The starting design was a 117-residue nanobody with no reliably predicted position on its target, translation initiation factor 5A from Candidatus Heimdallarchaeota. All structures and binding effects described here were computed rather than measured.

Target sequence: MSESDTKPVKASHCKPGTHIVYEGDVYLVKGIEKSKAGKHGHAKARIAVENIETGNKKSLVFPGDDKLKSPIINKSTAQVLSLGSDTIQLMDNESYETYDTLIPNYDEIGGKLASGDNVDIWMFMGKRIIKRKRGSE

Starting nanobody: QVQLQESGGGLVQAGGSLRLSCAASGSTFSNYQVGWYRQAPGKQRELVAVIRGSRTKYADSVKGRFTISRDNAKNTVYLQMDSLRPEDTAVYYCNALLLKRNISDYWGQGTQVTVSS

Predicted starting complex, target first:
């Protein structure tokens, strides 16, 4: 998957819930503050973000007119087939394709997984991640 | 609502065979992915086999020994287990998954399979 799997978004338009690409990773925007640095400064956007894979949080600053990349996220569901030491084997419920993902943070997805459980999957930029255990709160 | 009833478990000597059945009531199986999962004491539940339409998948540990099949007229899915080993000892669960926008899945109560050496 390549950059064709992204769309542009202005930094000043990154509302909470927007996803952006930064340094090869995807971040969820948690908040935005717009400011102007004196009469000579252009508007700046301070964007609080969280890495959707690691959970790491950052505060990023961009000129408000900067065009950032926002990933095109495709959503699917999958059934857990097996749990290995480092990976989870899944089967896409629609296509029957089997693939592995890294073991997620179970607290963030709604609980531990067992074979036969169903999960929500996000696909973007050539990768897949487990976002939520179905049947959790 | 679909209700699932497993049967066919029991005690068997190593090398023997069993045939498990998963019968459904309340709806037909024709639109469902049906699978067998097993859980031994102190271990995580693991896949054994799944079937949807004519497509099947098996855990590596059972390939060549177990066969999953479906009889839509009887609304029943079978697991033929041949060349059984002590490590196949577990409670076997049937799972039925309806593949729609709103995922619905159902589990049976389980049937015990015990393989003695």
């Amino acid at each position: 998957m390549s950059e064709s799997d992204t769309k542009p978004v202005k930094a000043s338009h990154c509302k909470p819930g927007t996803h952006i690409v930064y340094e090869g990773d995807v971040y969820l925007v948690k908040g935005i503050e717009k400011s102007k640095a004196g009469k000579h400064g252009h508007a700046k956007a301070r964007i609080a973000v969280e890495n959707i894979e690691t959970g790491n949080k950052k505060s990023l600053v961009f000129p408000g007119d900067d065009k950032l990349k926002s990933p095109i996220i495709n959503k699917s569901t999958a059934q857990v087939l097996s749990l290995g030491s480092d990976t989870i084997q899944l089967m896409d419920n629609e296509s029957y394709e089997t693939y592995d993902t890294l073991i997620p943070n179970y607290d963030e997805i709604g609980g531990k997984l067992a074979s036969g459980d169903n999960v929500d999957i996000w696909m973007f930029m050539g990768k897949r991640i487990i976002k939520r255990k179905r049947g959790s709160e | 609502q679909v209700q699932l009833q497993e049967s066919g478990g029991g005690l068997v000597q190593a090398g023997g065979s069993l045939r498990l059945s998963c019968a459904a009531s309340g709806s037909t199986f024709s639109n469902y992915q049906v699978g067998w999962y097993r859980q031994a004491p102190g271990k995580q539940r693991e896949l054994v086999a799944v079937i949807r339409g004519s497509r099947t998948k098996y855990a590596d540990s059972v390939k060549g020994r177990f066969t999953i099949s479906r009889d839509n007229a009887k609304n029943t899915v079978y697991l033929q287990m041949d060349s059984l080993r002590p490590e196949d000892t577990a409670v076997y669960y049937c799972n039925a998954l309806l593949l729609k926008r709103n995922i619905s899945d159902y589990w049976g109560q389980g049937t015990q399979v015990t393989v003695s050496s």

Numbering runs sequentially along each chain, not by an antibody scheme. Residues belong to the binder unless marked as the target's. Each round modified the parent sequence, meaning the best design so far.

## Round 1

A quick pass on Arg52→Trp + Ile103→Phe suggested weaker predicted binding. Both placed aromatic rings in the loops, CDR2 and CDR3 respectively, but no settled pose emerged to explain the result. The parent sequence stayed.

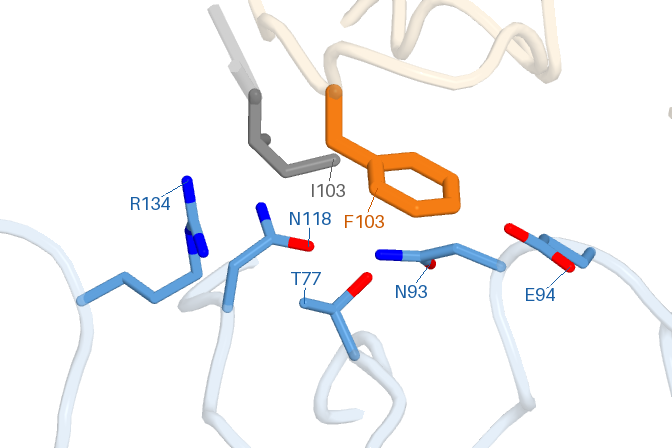
Ile103→Phe near target Thr77, Asn118 and Arg134, with the old side chain gray, the new one orange and target residues blue. In every panel, a dashed line is a polar contact in that particular model; some don't hold up in repeat predictions, and the text doesn't count them.

## Round 2

With Arg52→Lys + Leu97→Phe, modelled association deteriorated. Lysine kept CDR2's charge while phenylalanine enlarged a CDR3 side chain. Placement remained uncertain, and the pair was dropped.

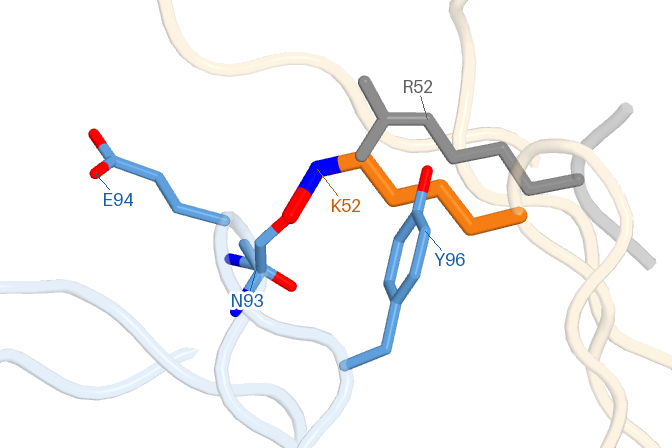
Arg52→Lys near target Asn93, Glu94 and Tyr96.

## Round 3

With Arg52→Met + Arg55→Thr + Lys57→Met, the binder was predicted to hold the target less firmly. The discarded variant stripped three positive charges from CDR2, though no dependable contacts linked that to the loss.

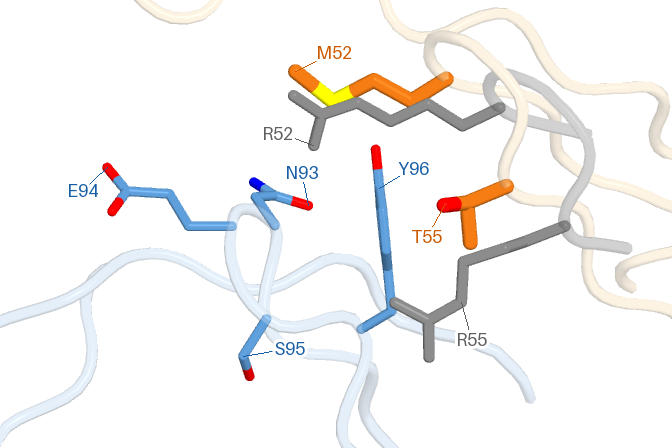
Arg52→Met + Arg55→Thr beside target Asn93, Glu94, Ser95 and Tyr96.

## Round 4

Arg101→Lys + Asp105→Glu seemed to hurt predicted binding. These CDR3 substitutions preserved charge while altering shape and reach. They left the pose unresolved and were not kept.

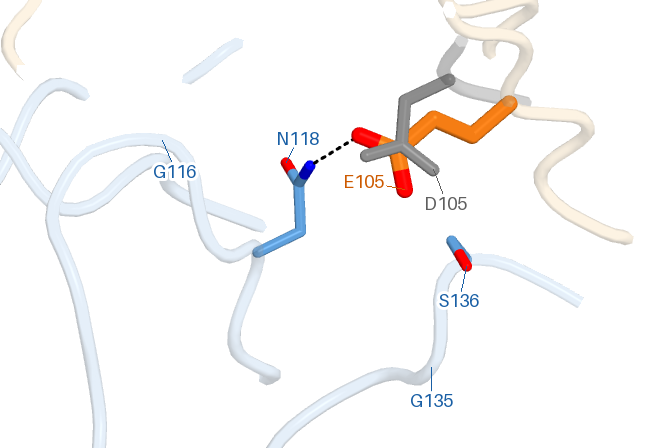
Asp105→Glu near target Gly116, Asn118 and Ser136.

## Round 5

With Ser30→Ile + Gln33→Lys + Ile103→Leu, computed association worsened. CDR1 gained a hydrophobic side chain and a charge, while CDR3 exchanged one isomer for another. No clear interface formed, and the parent sequence stood.

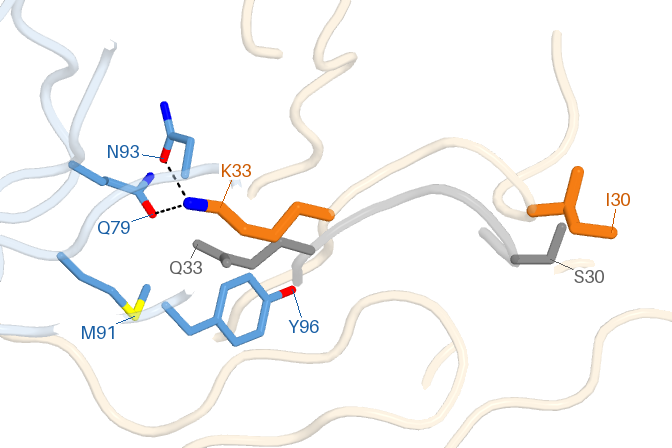
Ser30→Ile + Gln33→Lys with target Gln79, Met91, Asn93 and Tyr96.

## Round 6

With Arg55→Asn + Leu97→Tyr + Leu99→Tyr, the modelled hold on the target loosened. Removing a CDR2 charge and adding bulky polar rings to CDR3 yielded no trustworthy pose, and the set was rejected.

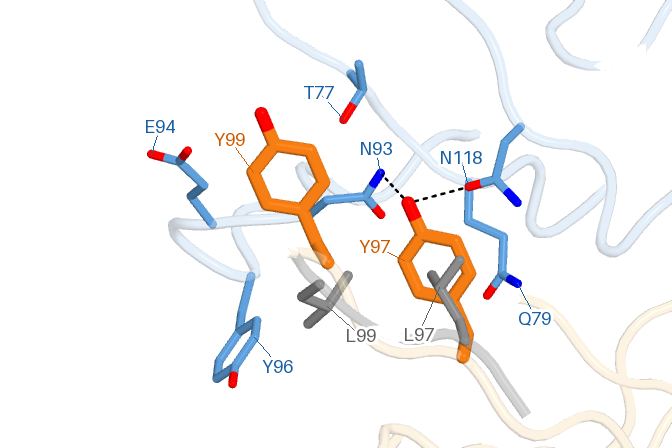
Leu97→Tyr + Leu99→Tyr near target Gln79, Asn93 and Tyr96.

## Round 7

Arg55→Lys + Leu97→Arg + Leu99→Asp appeared to weaken predicted binding. Alongside a conservative CDR2 change, two CDR3 leucines became charged. Without a defined interface the cause was unclear, and none was retained.

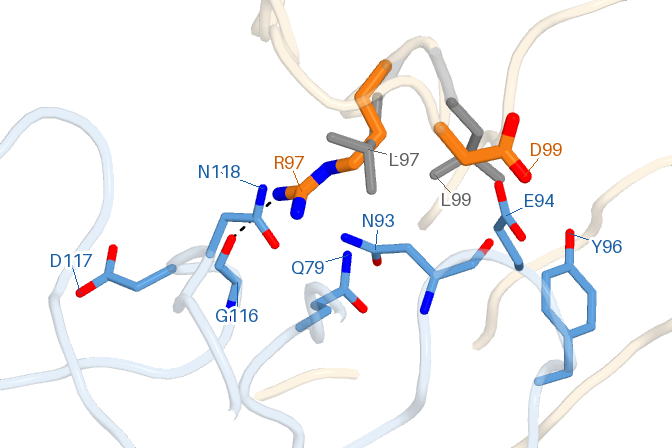
Leu97→Arg + Leu99→Asp near target Asn93, Glu94 and Asn118.

## Round 8

With Gln33→Lys + Arg55→Lys + Asp105→Ser, predicted association declined. These substitutions, spread across the three loops, raised the net positive charge without settling the binder's position. The starting design remained the parent sequence.

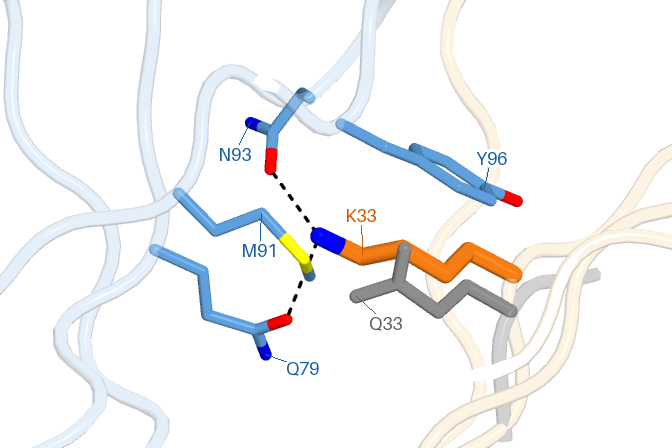
Gln33→Lys beside target Gln79, Met91, Asn93 and Tyr96.

## Round 9

With Leu97→Val + Ile103→Gly, the binder was predicted to hold the target more firmly, and this became the parent sequence. A defined pose appeared for the first time. Val97 rested against target Asn93, while the Gly103 backbone hydrogen-bonded to target Thr77, Asn118 and Arg134.

Smaller side chains and glycine's flexibility may have let CDR3 approach this polar surface, although neither substitution was tested alone.

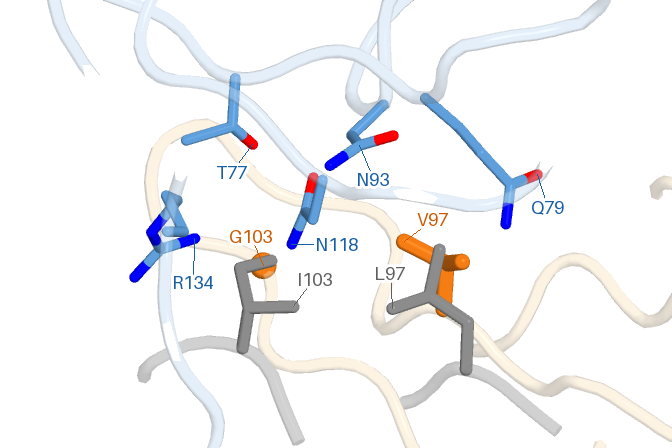
Leu97→Val + Ile103→Gly with target Thr77, Asn93, Asn118 and Arg134.

## Round 10

Arg55→Ser + Arg101→Ser sharply reduced predicted binding and was discarded. Arg55 had leaned on target Tyr96. Arg101 had formed a salt bridge with target Glu94, lain against target Ser76, and hydrogen-bonded to target Lys75 and Thr77. The variant had no reliable pose, perhaps because short serines could not sustain that arrangement in both loops.

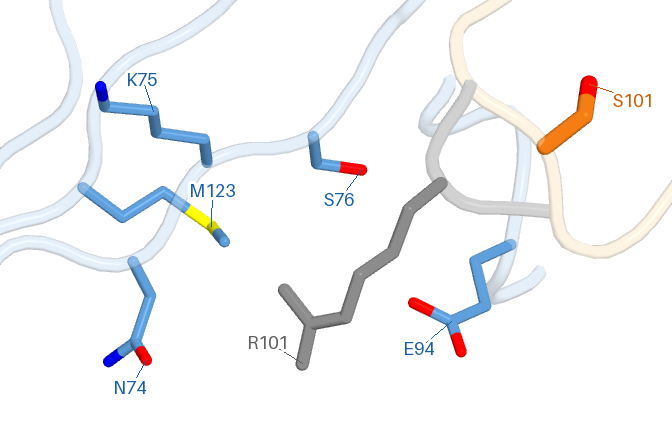
Arg101→Ser, with the variant laid onto the earlier design's pose, near target Lys75, Ser76 and Glu94.

## Round 11

With Arg52→Asp + Thr56→Leu, modelled association deteriorated severely, and the parent sequence stayed. Arg52 had hydrogen-bonded to the backbone of target Asp92 and Ser95 and touched target Tyr96, whereas Thr56 had no consistent partner. The pose was lost. Aspartate plausibly suited this acidic stretch poorly, being short, negative and unable to donate those bonds.

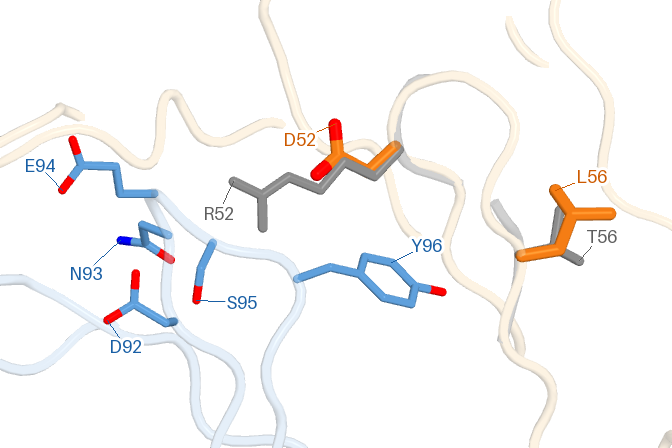
Arg52→Asp + Thr56→Leu, with the variant overlaid on the earlier design's pose, near target Asp92, Ser95 and Tyr96.

## Round 12

With Leu99→Arg + Asn102→Tyr, the predicted hold was far weaker, and both were dropped. Leu99 had only grazed target Asn93, as Asn102 had target Thr77 and Arg134. Such light contacts did not explain why the pose disappeared, though larger side chains may have disturbed CDR3.

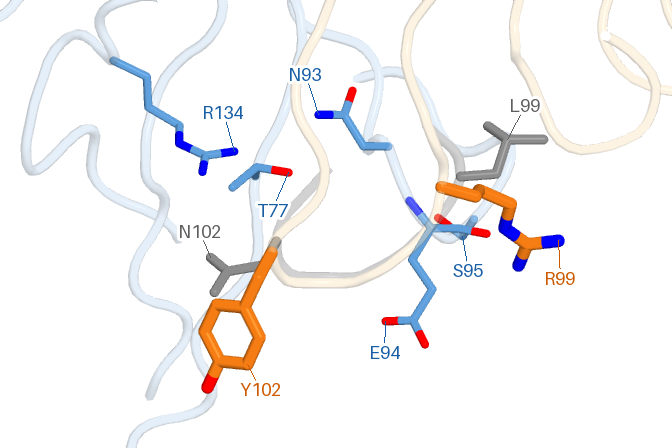
Leu99→Arg + Asn102→Tyr, with the variant overlaid on the earlier design's pose, near target Thr77, Asn93 and Arg134.

## Round 13

Gln33→Leu + Arg55→Lys + Arg101→Pro seemed to help predicted binding, and all were carried forward. The binder shifted on the target. Position 33 traded a hydrogen bond to target Gln79 for leucine packing against target Asn93 and Tyr96. Lys55 kept arginine's contact with that tyrosine and added hydrogen bonds to it and to the backbone of target Glu94 and Ser95. Pro101 had no stable contacts, so Arg101's network was dispensable in this combination.

Elsewhere, Val50 met target Tyr96, and Gln44 bonded to the target Leu83 backbone. Arg52 exchanged its bond to target Asp92 for a salt bridge with target Glu94. Tyr37 left target Ser115, and Arg45 lost its salt bridge with target Asp117. Closer engagement around the tyrosine may have outweighed the losses, but no substitution could be credited individually.

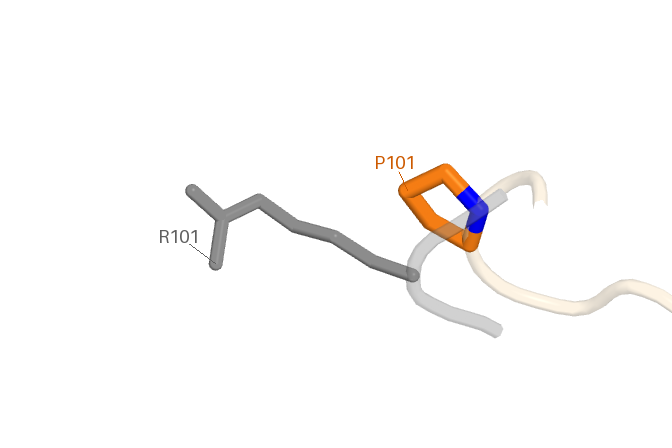
Arg101→Pro, with the old binder laid onto the new pose and no target residue close enough to draw.

## Round 14

With Val50→Lys + Leu98→His + Leu99→Phe, computed association fell steeply, and the set was rejected. Val50 had nestled against target Met91 and Tyr96. In CDR3, the Leu98 backbone had bonded to target Arg134, and Leu99 had rested on target Asn93. No credible pose survived, possibly because lysine brought a charge into a hydrophobic contact or the new rings crowded CDR3.

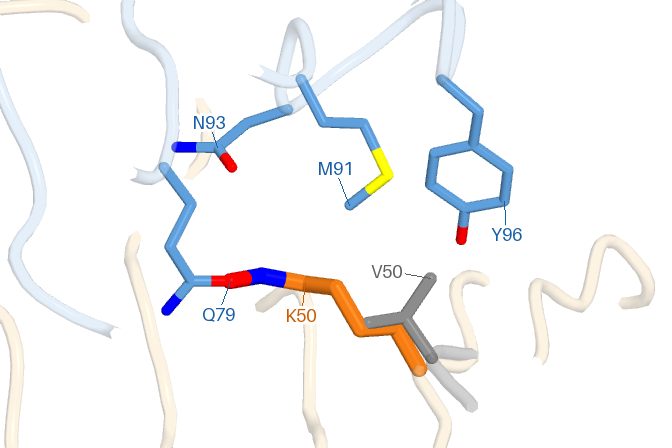
Val50→Lys beside target Met91 and Tyr96.

## Round 15

With Val50→Ile + Lys55→Arg + Leu98→Phe, the binder was predicted to hold the target much less firmly, so the parent sequence stood. Each substitution added bulk while keeping charge or hydrophobicity, yet the pose became uncertain. The fit of Val50 and Lys55 around target Tyr96 may have been tight, although Arg55 had been accommodated in the earlier pose and Phe98 could also have contributed.

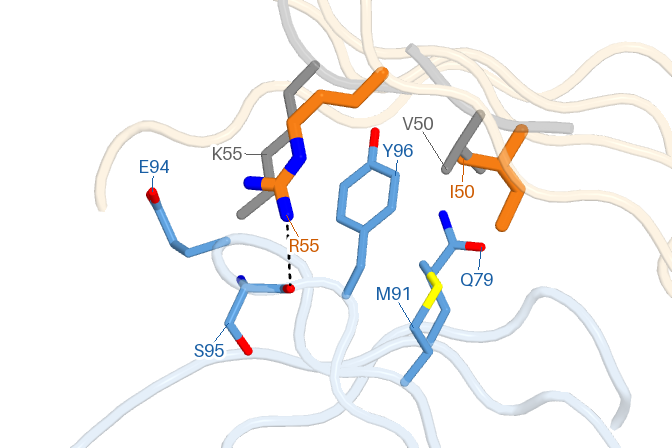
Val50→Ile + Lys55→Arg around target Met91, Glu94, Ser95 and Tyr96.

## Round 16

Thr56→Ser + Leu99→Gln greatly weakened predicted binding and was not kept. Thr56 had merely brushed target Tyr96, while Leu99 had lain against target Asn93. The pose was again lost. Leucine's particular shape may have mattered, since every replacement tried at 99 had fared worse, though always alongside other substitutions.

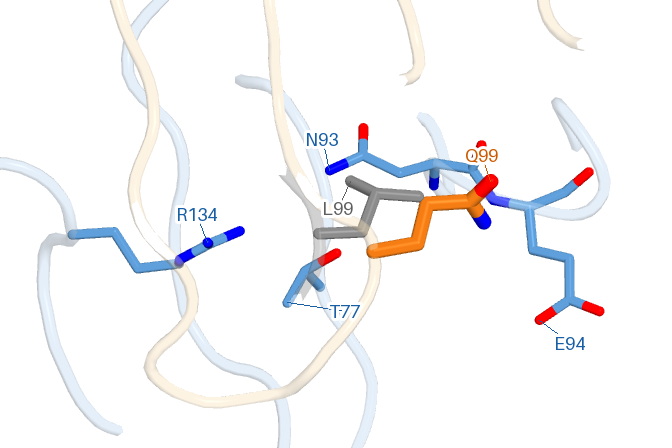
Leu99→Gln near target Thr77, Asn93, Glu94 and Arg134.

## Round 17

With Leu98→Tyr + Asp105→Asn, modelled association seemed to hold, and the parent sequence was unchanged. Position 98 went from a backbone hydrogen bond with target Arg134 to a glancing contact. Position 105 switched its hydrogen bond from target Asn118 to the target Gly116 backbone. Neither original contact appeared essential.

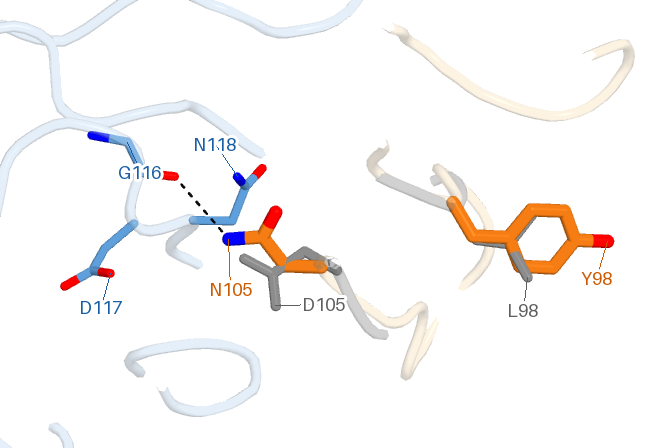
Leu98→Tyr + Asp105→Asn near target Gly116, Asp117 and Asn118.

## Round 18

With Gly103→Leu + Asp105→Ser, the predicted hold grew firmer, and both were kept. Gly103's backbone bond to target Arg134 gave way to leucine packing against target Thr77, Asn118 and Arg134. Ser105 sat against target Ser136, replacing aspartate's bond to target Asn118. Val97 lost contact with target Asn118, and the Leu98 and Lys100 backbones released target Arg134.

Covering the nonpolar portions of these polar target residues may have repaid the lost bonds. Both new residues had appeared separately in unsuccessful variants of the starting design, so their value probably depended on context.

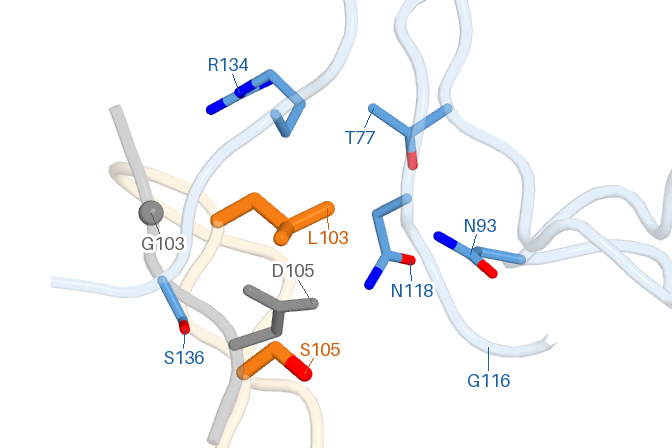
Gly103→Leu + Asp105→Ser with target Thr77, Asn118, Arg134 and Ser136.

## The final design

The best design came from round 18 and differed from the start by Gln33→Leu + Arg55→Lys + Leu97→Val + Arg101→Pro + Ile103→Leu + Asp105→Ser. Its predicted binding was far better, with moderate confidence in the interface.

Final sequence: QVQLQESGGGLVQAGGSLRLSCAASGSTFSNYLVGWYRQAPGKQRELVAVIRGSKTKYADSVKGRFTISRDNAKNTVYLQMDSLRPEDTAVYYCNAVLLKPNLSSYWGQGTQVTVSS

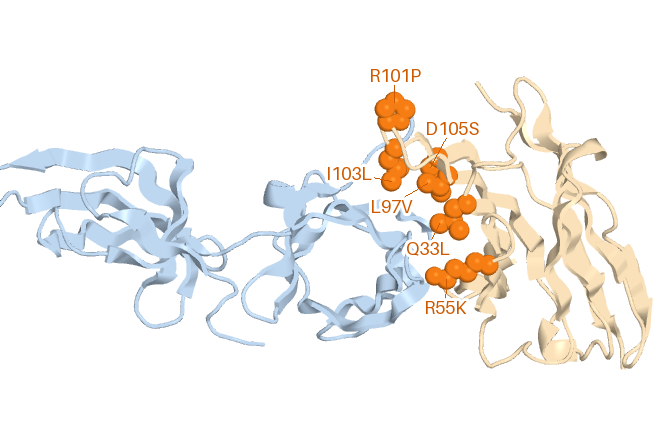
The whole final complex, with the target pale blue, the binder pale orange and side chains that differ from the start as orange spheres.

## What the target wants

The predictions favored compact hydrophobic side chains at the patch around target Met91 and Tyr96, supplied by Leu33, Val50 and Leu47, which also reached target Leu81. Long, positive residues suited its rim: Lys55 bonded to the backbone of the target's Glu94–Ser95 loop, Lys57 lay across the patch, and the Arg52 backbone bonded to target Tyr96.

In CDR3, they favored leucine at 99 against target Asn93, leucine at 103 against target Thr77, Asn118 and Arg134, and a small neutral residue at 105, with Val97 and Pro101 in the loop. The unvaried framework also carried the interface: Tyr37 hydrogen-bonded to target Gln79, Gln44 to target Leu83 and Arg45 to target Ser115, while Trp107 covered target Gly116.

The predictions argued against charge or extra bulk at 50, an acid at 52, serines at both 55 and 101, and replacing Leu99. Each of these cautions rested on combined substitutions, so no single position was shown to be responsible.